Mutations in a minibinder against a DSBA-like thioredoxin domain

The target was the DSBA-like thioredoxin domain-containing protein from Auxenochlorella protothecoides.

Target sequence: MLRSATEIVWPASSRQEKFAAKVHRVLGNVLMHDAVLRQSLVERYGFAVEEARSIDNLKAFLLWDSYSGHEREAAKELARRKGRLRSAVAGGLGVRNAPLLVFRKSGMSSEEARLESVLEGLAIEDLPSQRGF

Starting binder sequence: SSKFIKRAVKALKKILPEPKSKVGKFKLIRFVMKKVIQLLKKAGHNVKELKEKHIKISLLLNQGFDNFDEIIKIIQ

Co-folded model of the target and the binder:
């Protein structure tokens, strides 16, 4: 069969990728424009969704982090706000059945681990204690 | 601690090309901001301005803004 390489590179999963991308964009708009969610998640705890994935157009897996280091607090607040988030996302998508939002804390990449070591070394050199031990 | 921040940004710029996706680059930028804030706070520095910049960057990234050079300028 002389199917083109583009057919091999362009699988049917692009529908799931487009769904996930739309959920991500809608969620970003919700976090920007809903003052309660913006204040309680983004401003207070540095909540951000780094990536959205889907395998079935019914669930979106949302990889998140707390940029301010408040991971435990952000997770608790996120649990309290999941219903509001799901409803707002369904409204932004214009669908009758709200997708299930599955939030997962993002892990450290190899690039982040290497950069962490560099930054810690720089801090030792550049940031001596200000408190005088 | 302008020297530490400048050197941290230089390290970010060197490693930022390694992730091939926009998502990976976003992750690195957020990671640097998180770690810089943590290290400055541990050393007793005021981090209020950096936290405000981090919120601004996170909102921009959440909306799909992807001019990484402009984002890095906000950090500095």

All structures and binding effects here came from computation, not from measurement.

Mutant 1. The starting binder received H45Y, E52K and F65N. H45, in a loop, had rested on target L127, while E52 and F65 had no steady target contact. Together the mutations greatly boosted predicted binding, and this mutant became the parent sequence. Y45 still lay against target L127, perhaps covering it better with its larger ring, while K52 and N65 made no steady contact. Binder R30 gained hydrogen bonds to the backbone of target G46 and D65. No single mutation could be credited.

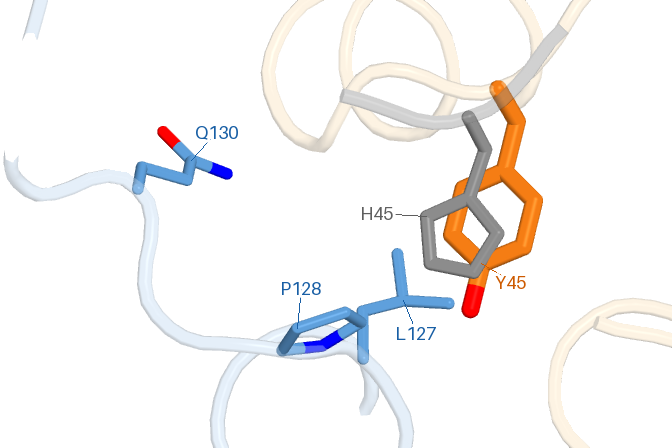
H45Y beside target L127, P128 and Q130, with the old side chain gray, the new one orange and target residues blue. Each close-up shows one of several predicted models, with close polar atoms joined by dashes; the text counts only contacts that most of the models share.

Mutant 2. L28A, R30E and K34Q all lay in helix 2. L28 had touched target E111, E112 and L115, while R30 and K34 formed salt bridges with target E50 and D65, respectively. Once these mutations were introduced, the predicted interaction weakened sharply. No reliable bound structure emerged, but losing two positive charges beside acidic target residues was a plausible cause.

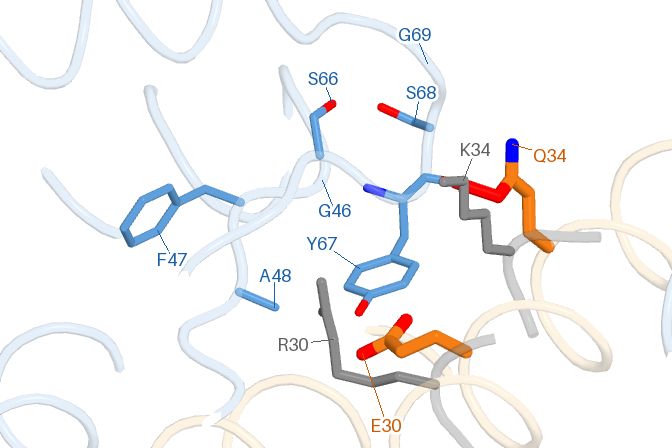
K34Q and R30E near target G46, A48, Y67 and S68.

Mutant 3. The mutations were F4Y, R30H and F31Y. F4, in helix 1, had nestled against target L122, A123, D126 and L127. In helix 2, R30 had paired with target E50, and F31 had covered target M108, E112 and E116. With the binder thus modified, its computed affinity fell steeply. The complex could not be modelled confidently; the added hydroxyls may have fitted poorly where the phenyl rings had packed.

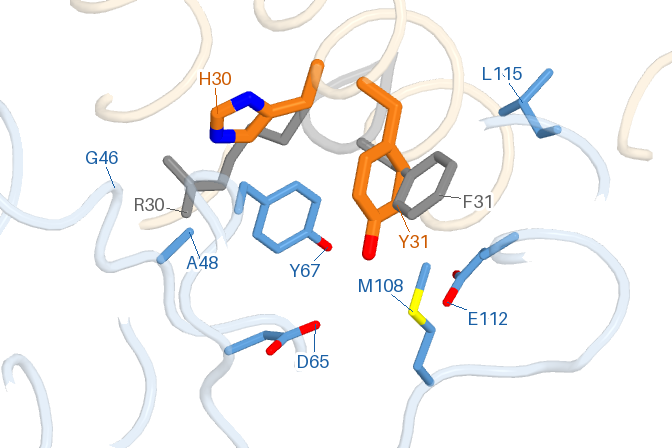
F31Y and R30H near target A48, D65, M108 and E112.

Mutant 4. F4L, F31L and I55S replaced the same two phenylalanines and a helix 3 isoleucine that had touched target V42 and E43. Introducing them greatly decreased predicted affinity. The binder's placement was uncertain. Leucine preserved hydrophobicity, so ring size and shape may have mattered, although I55S could also have been responsible.

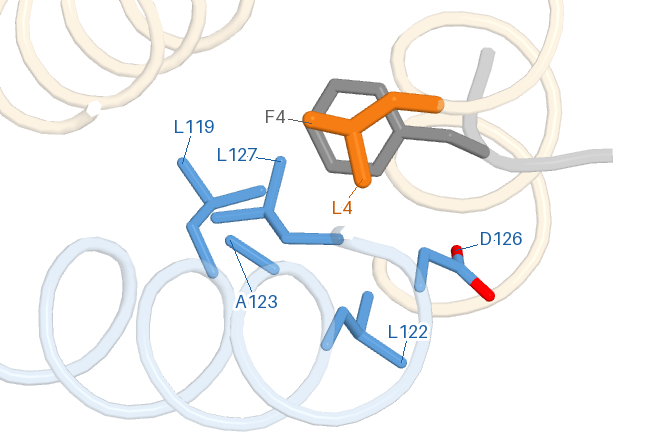
F4L beside target L122, A123, D126 and L127.

Mutant 5. This mutant carried F31Q, K34Q and Q63L. F31 had lain against target M108, K34 had paired with target D65, and Q63 in helix 3 had touched target M32. With these mutations, the binder was expected to bind far less avidly. No dependable contacts could be read, though the new glutamines probably supplied neither the ring's packing nor the lysine's charge pairing.

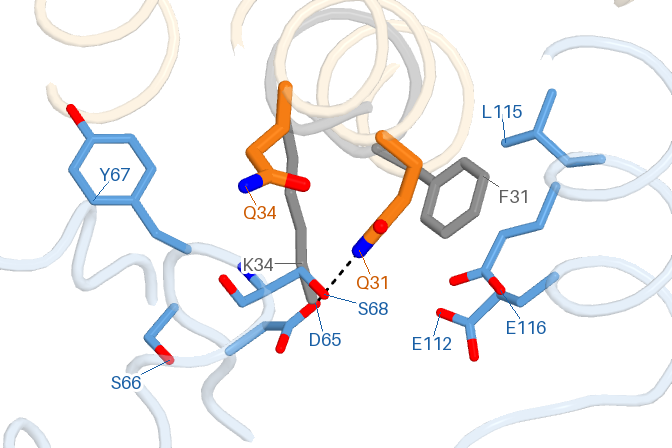
K34Q and F31Q near target D65, Y67, E112 and E116.

Mutant 6. F31Y, K34L and I55Q altered residues that had contacted target M108, D65 and V42, respectively, among others. Predicted binding was greatly diminished, and the binder found no convincing position. Leucine could not preserve the salt bridge to target D65, one possible cost alongside the added polarity at two hydrophobic positions.

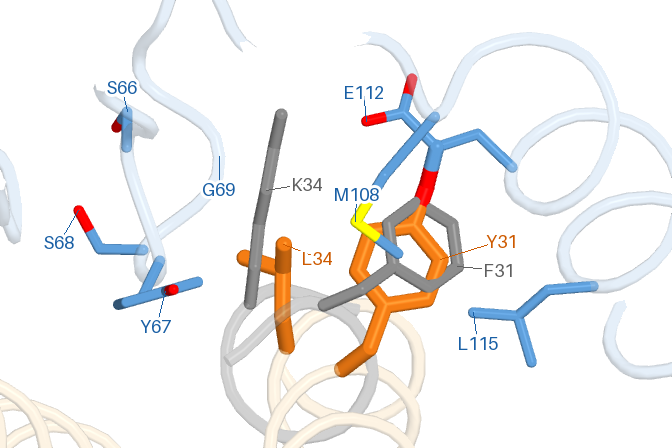
K34L and F31Y near target Y67, S68, M108 and E112.

Mutant 7. Helix 2 received F26Y, L28F and F31Q. F26 had touched target E50, while L28 and F31 had both pressed on the target helix around E112. Swapped into the parent sequence, the mutations severely impaired predicted binding. The bound arrangement was unresolved; a ring added at position 28 apparently could not offset the other changes, and may itself have crowded the interface.

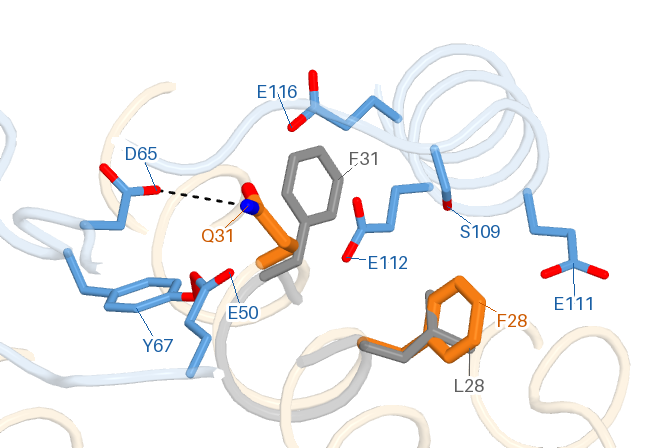
F31Q and L28F near target E111, E112 and E116.

Mutant 8. The mutations were P19H, V23N and F31T. Loop residue P19 had touched target E111, V23 in helix 2 had touched target E51, and F31 had reached target M108. Once they were in place, the modelled interaction weakened greatly. H19 kept its contact, but N23 only grazed the target. T31 hydrogen-bonded to target E112 yet lost M108. The binder shifted, and its K3 and F4 left target D126. A small polar side chain seemed a poor substitute for the ring.

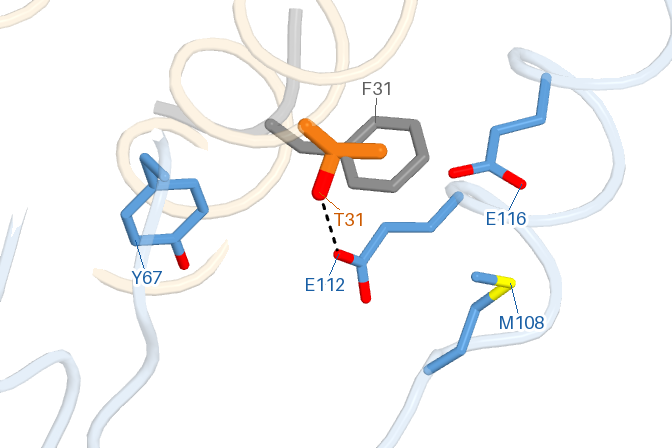
F31T among target Y67, M108, E112 and E116.

Mutant 9. F4M came with L39Y and K51I. F4 and L39, from helices 1 and 2, had both touched target A123, with L39 also on target L119 and E120. K51 in helix 3 had rested on target Y67. The modified binder's predicted affinity fell sharply. No trustworthy complex was obtained; flexible methionine and bulky tyrosine might both have disturbed packing along the target helix.

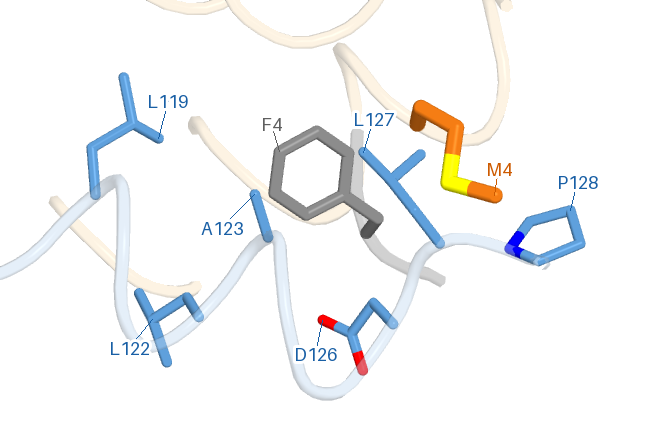
F4M beside target L119, L122, A123 and L127.

Mutant 10. This mutant combined F4W, L12N and L28F. F4 had packed around target A123, L12 in helix 1 had only brushed target L115, and L28 had lain against that same leucine. Introducing the three greatly decreased computed affinity. With no reliable structure, the cause stayed open: the larger rings may not have fitted, or asparagine may have unsettled the binder's own core.

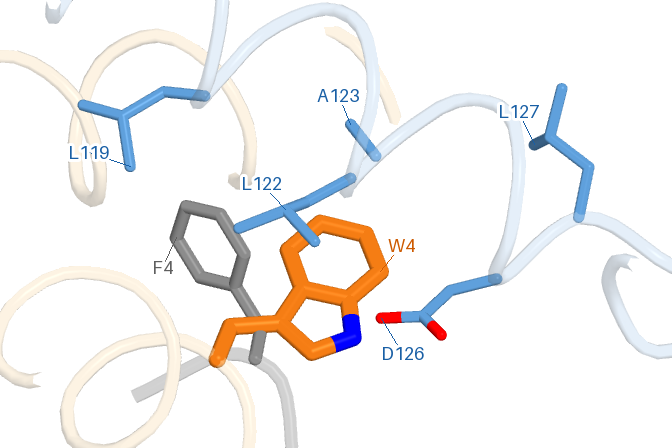
F4W beside target L122, A123, D126 and L127.

Mutant 11. The mutations were L12W, V23A and K35R. L12 had grazed target L115, and V23 had touched target E51. K35, in helix 2, had lain on target L119 and bridged target E116 and E120. With these mutations, the binder was predicted to bind much less avidly. Its position was too uncertain to explain why. Arginine kept the charge, which suggested a problem of size or shape at one or more of the sites.

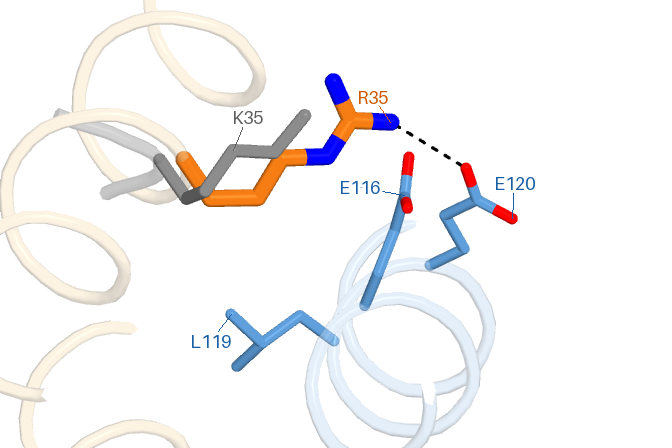
K35R beside target E116, L119 and E120.

Mutant 12. E18K, F26Q and K34E were made together. E18 in helix 1 had paired with target R114, F26 had touched target E50, and K34 had paired with target D65. Computed binding was strongly diminished. K18 touched target E111 but sat near the like-charged R114, and Q26 had no steady contact. E34 lay against target G46 and Y67 without a salt bridge. The two broken charge pairs probably contributed.

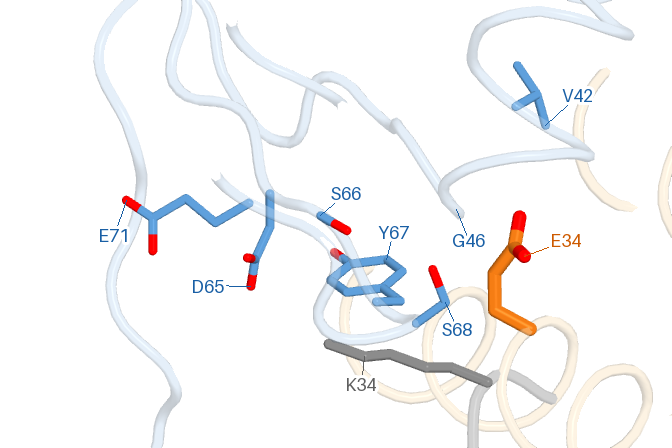
K34E near target G46, D65, Y67 and E71.

Mutant 13. The mutations were P19V, K41E and H54Y. P19 had touched target E111, K41 in helix 2 had no steady contact, and H54 in helix 3 had rested on target G46 and Y67. Swapped into the parent sequence, they boosted predicted binding, and this mutant became the new parent sequence. V19 and Y54 kept the same partners, and E41 gained none. Binder K34 added a salt bridge to target E50 and packing on target Y67, while binder R30 lost its bridge to E50. These exchanges did not clearly explain the gain.

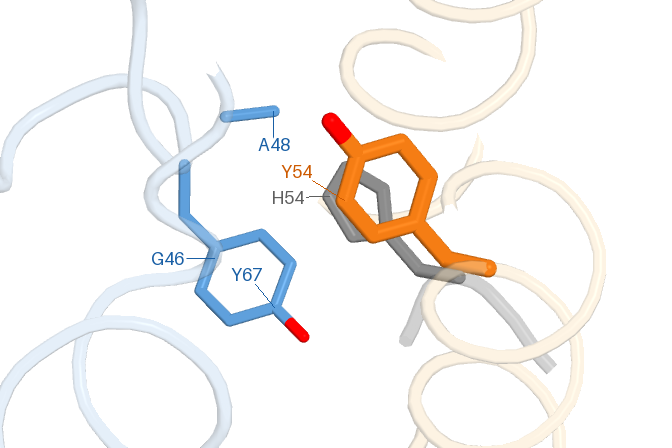
H54Y beside target G46, A48 and Y67.

Mutant 14. This mutant carried I15R, K34E and K51R. I15 in helix 1 had touched target E111 and L115, K34 had bridged target E50 and D65, and K51 had touched target Y67. Once the mutations were introduced, the predicted interaction weakened greatly. R51 kept its contact, but R15 sat near target R114, and E34 near target E50 and D65. Repulsion at both sites was the likely reason.

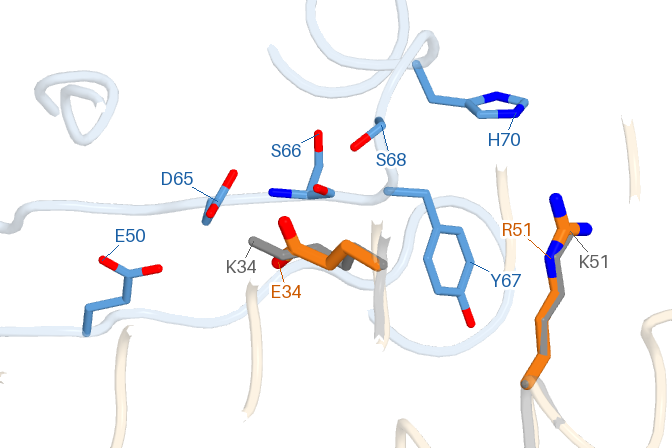
K34E and K51R near target E50, D65 and Y67.

Mutant 15. The mutations were S1K, R7K and K35E. S1, at the N-terminus, had grazed target L127. R7 in helix 1 had bridged target E125 and D126, and K35 had bridged target E116 and E120. So modified, the binder fell steeply in predicted affinity. K1 made no steady contact, K7 bridged only target D126, and binder K3 lost its bridge to that aspartate. E35 faced both target glutamates, probably turning attraction into repulsion.

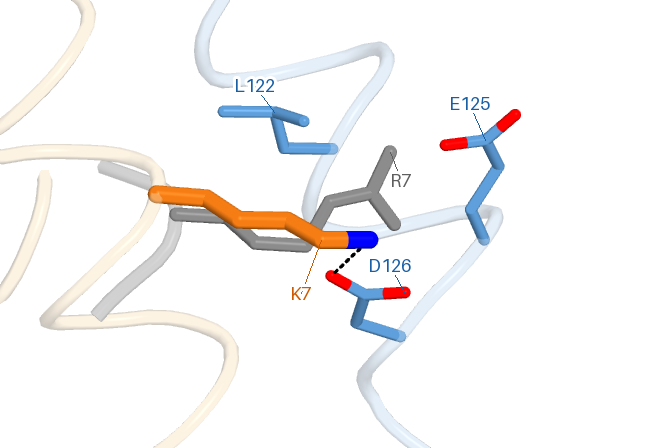
R7K beside target L122, E125 and D126.

Mutant 16. I15V accompanied R30Q and G44N. I15 had touched target E111 and L115, R30 had rested on target A48, and loop residue G44 had no steady contact. Introducing them greatly decreased predicted affinity. V15 kept both partners, Q30 only brushed target A48 and E50, and N44 made no steady contact. Binder V32 moved from target L115 to L119. Lost positive charge or looser packing may have mattered, but these modest changes did not fully explain the drop.

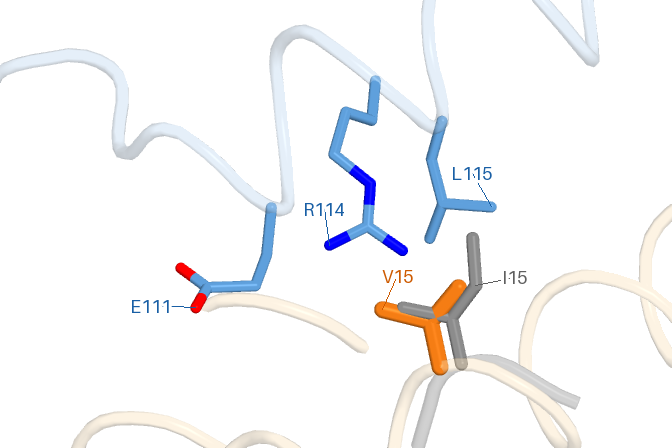
I15V beside target E111, R114 and L115.

The best design was mutant 13, carrying P19V, K41E, H45Y, E52K, H54Y and F65N. It was predicted to bind far better than the start, with a confidently modelled interface.

Final binder sequence: SSKFIKRAVKALKKILPEVKSKVGKFKLIRFVMKKVIQLLEKAGYNVKELKKKYIKISLLLNQGNDNFDEIIKIIQ

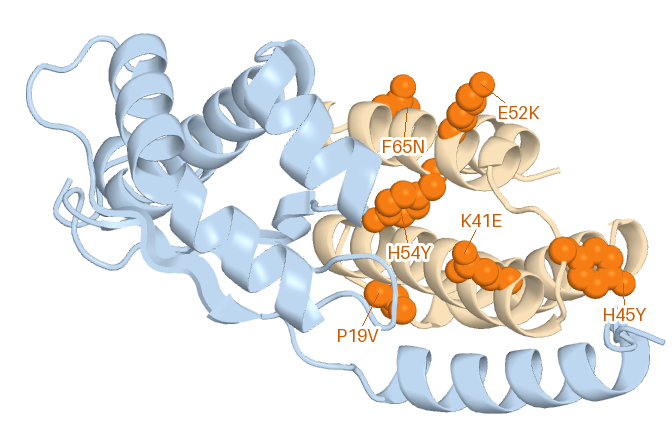
The final complex, with the target pale blue, the binder pale orange and side chains differing from the start as orange spheres.

The predictions favored hydrophobic packing along the target surface from M108 to L127, supplied by binder F4, I15, L28, F31 and L39. Around it they favored complementary charges: binder K3 and R7 at target D126, K27 at target E50 and E112, K34 at target E50 and D65, K35 at target E116 and E120, and E18 at target R114. Tyrosines at binder positions 45 and 54, against target L127 and Y67, accompanied the gains.

No mutation was tested alone, so each preference remained an inference. Still, every mutant that replaced binder F4, I15, L28, R30, F31, K34 or K35 fared far worse, even when the substitution was conservative. The predictions favored keeping those side chains, and avoiding acids at binder positions 34 and 35 and positive charges beside target R114.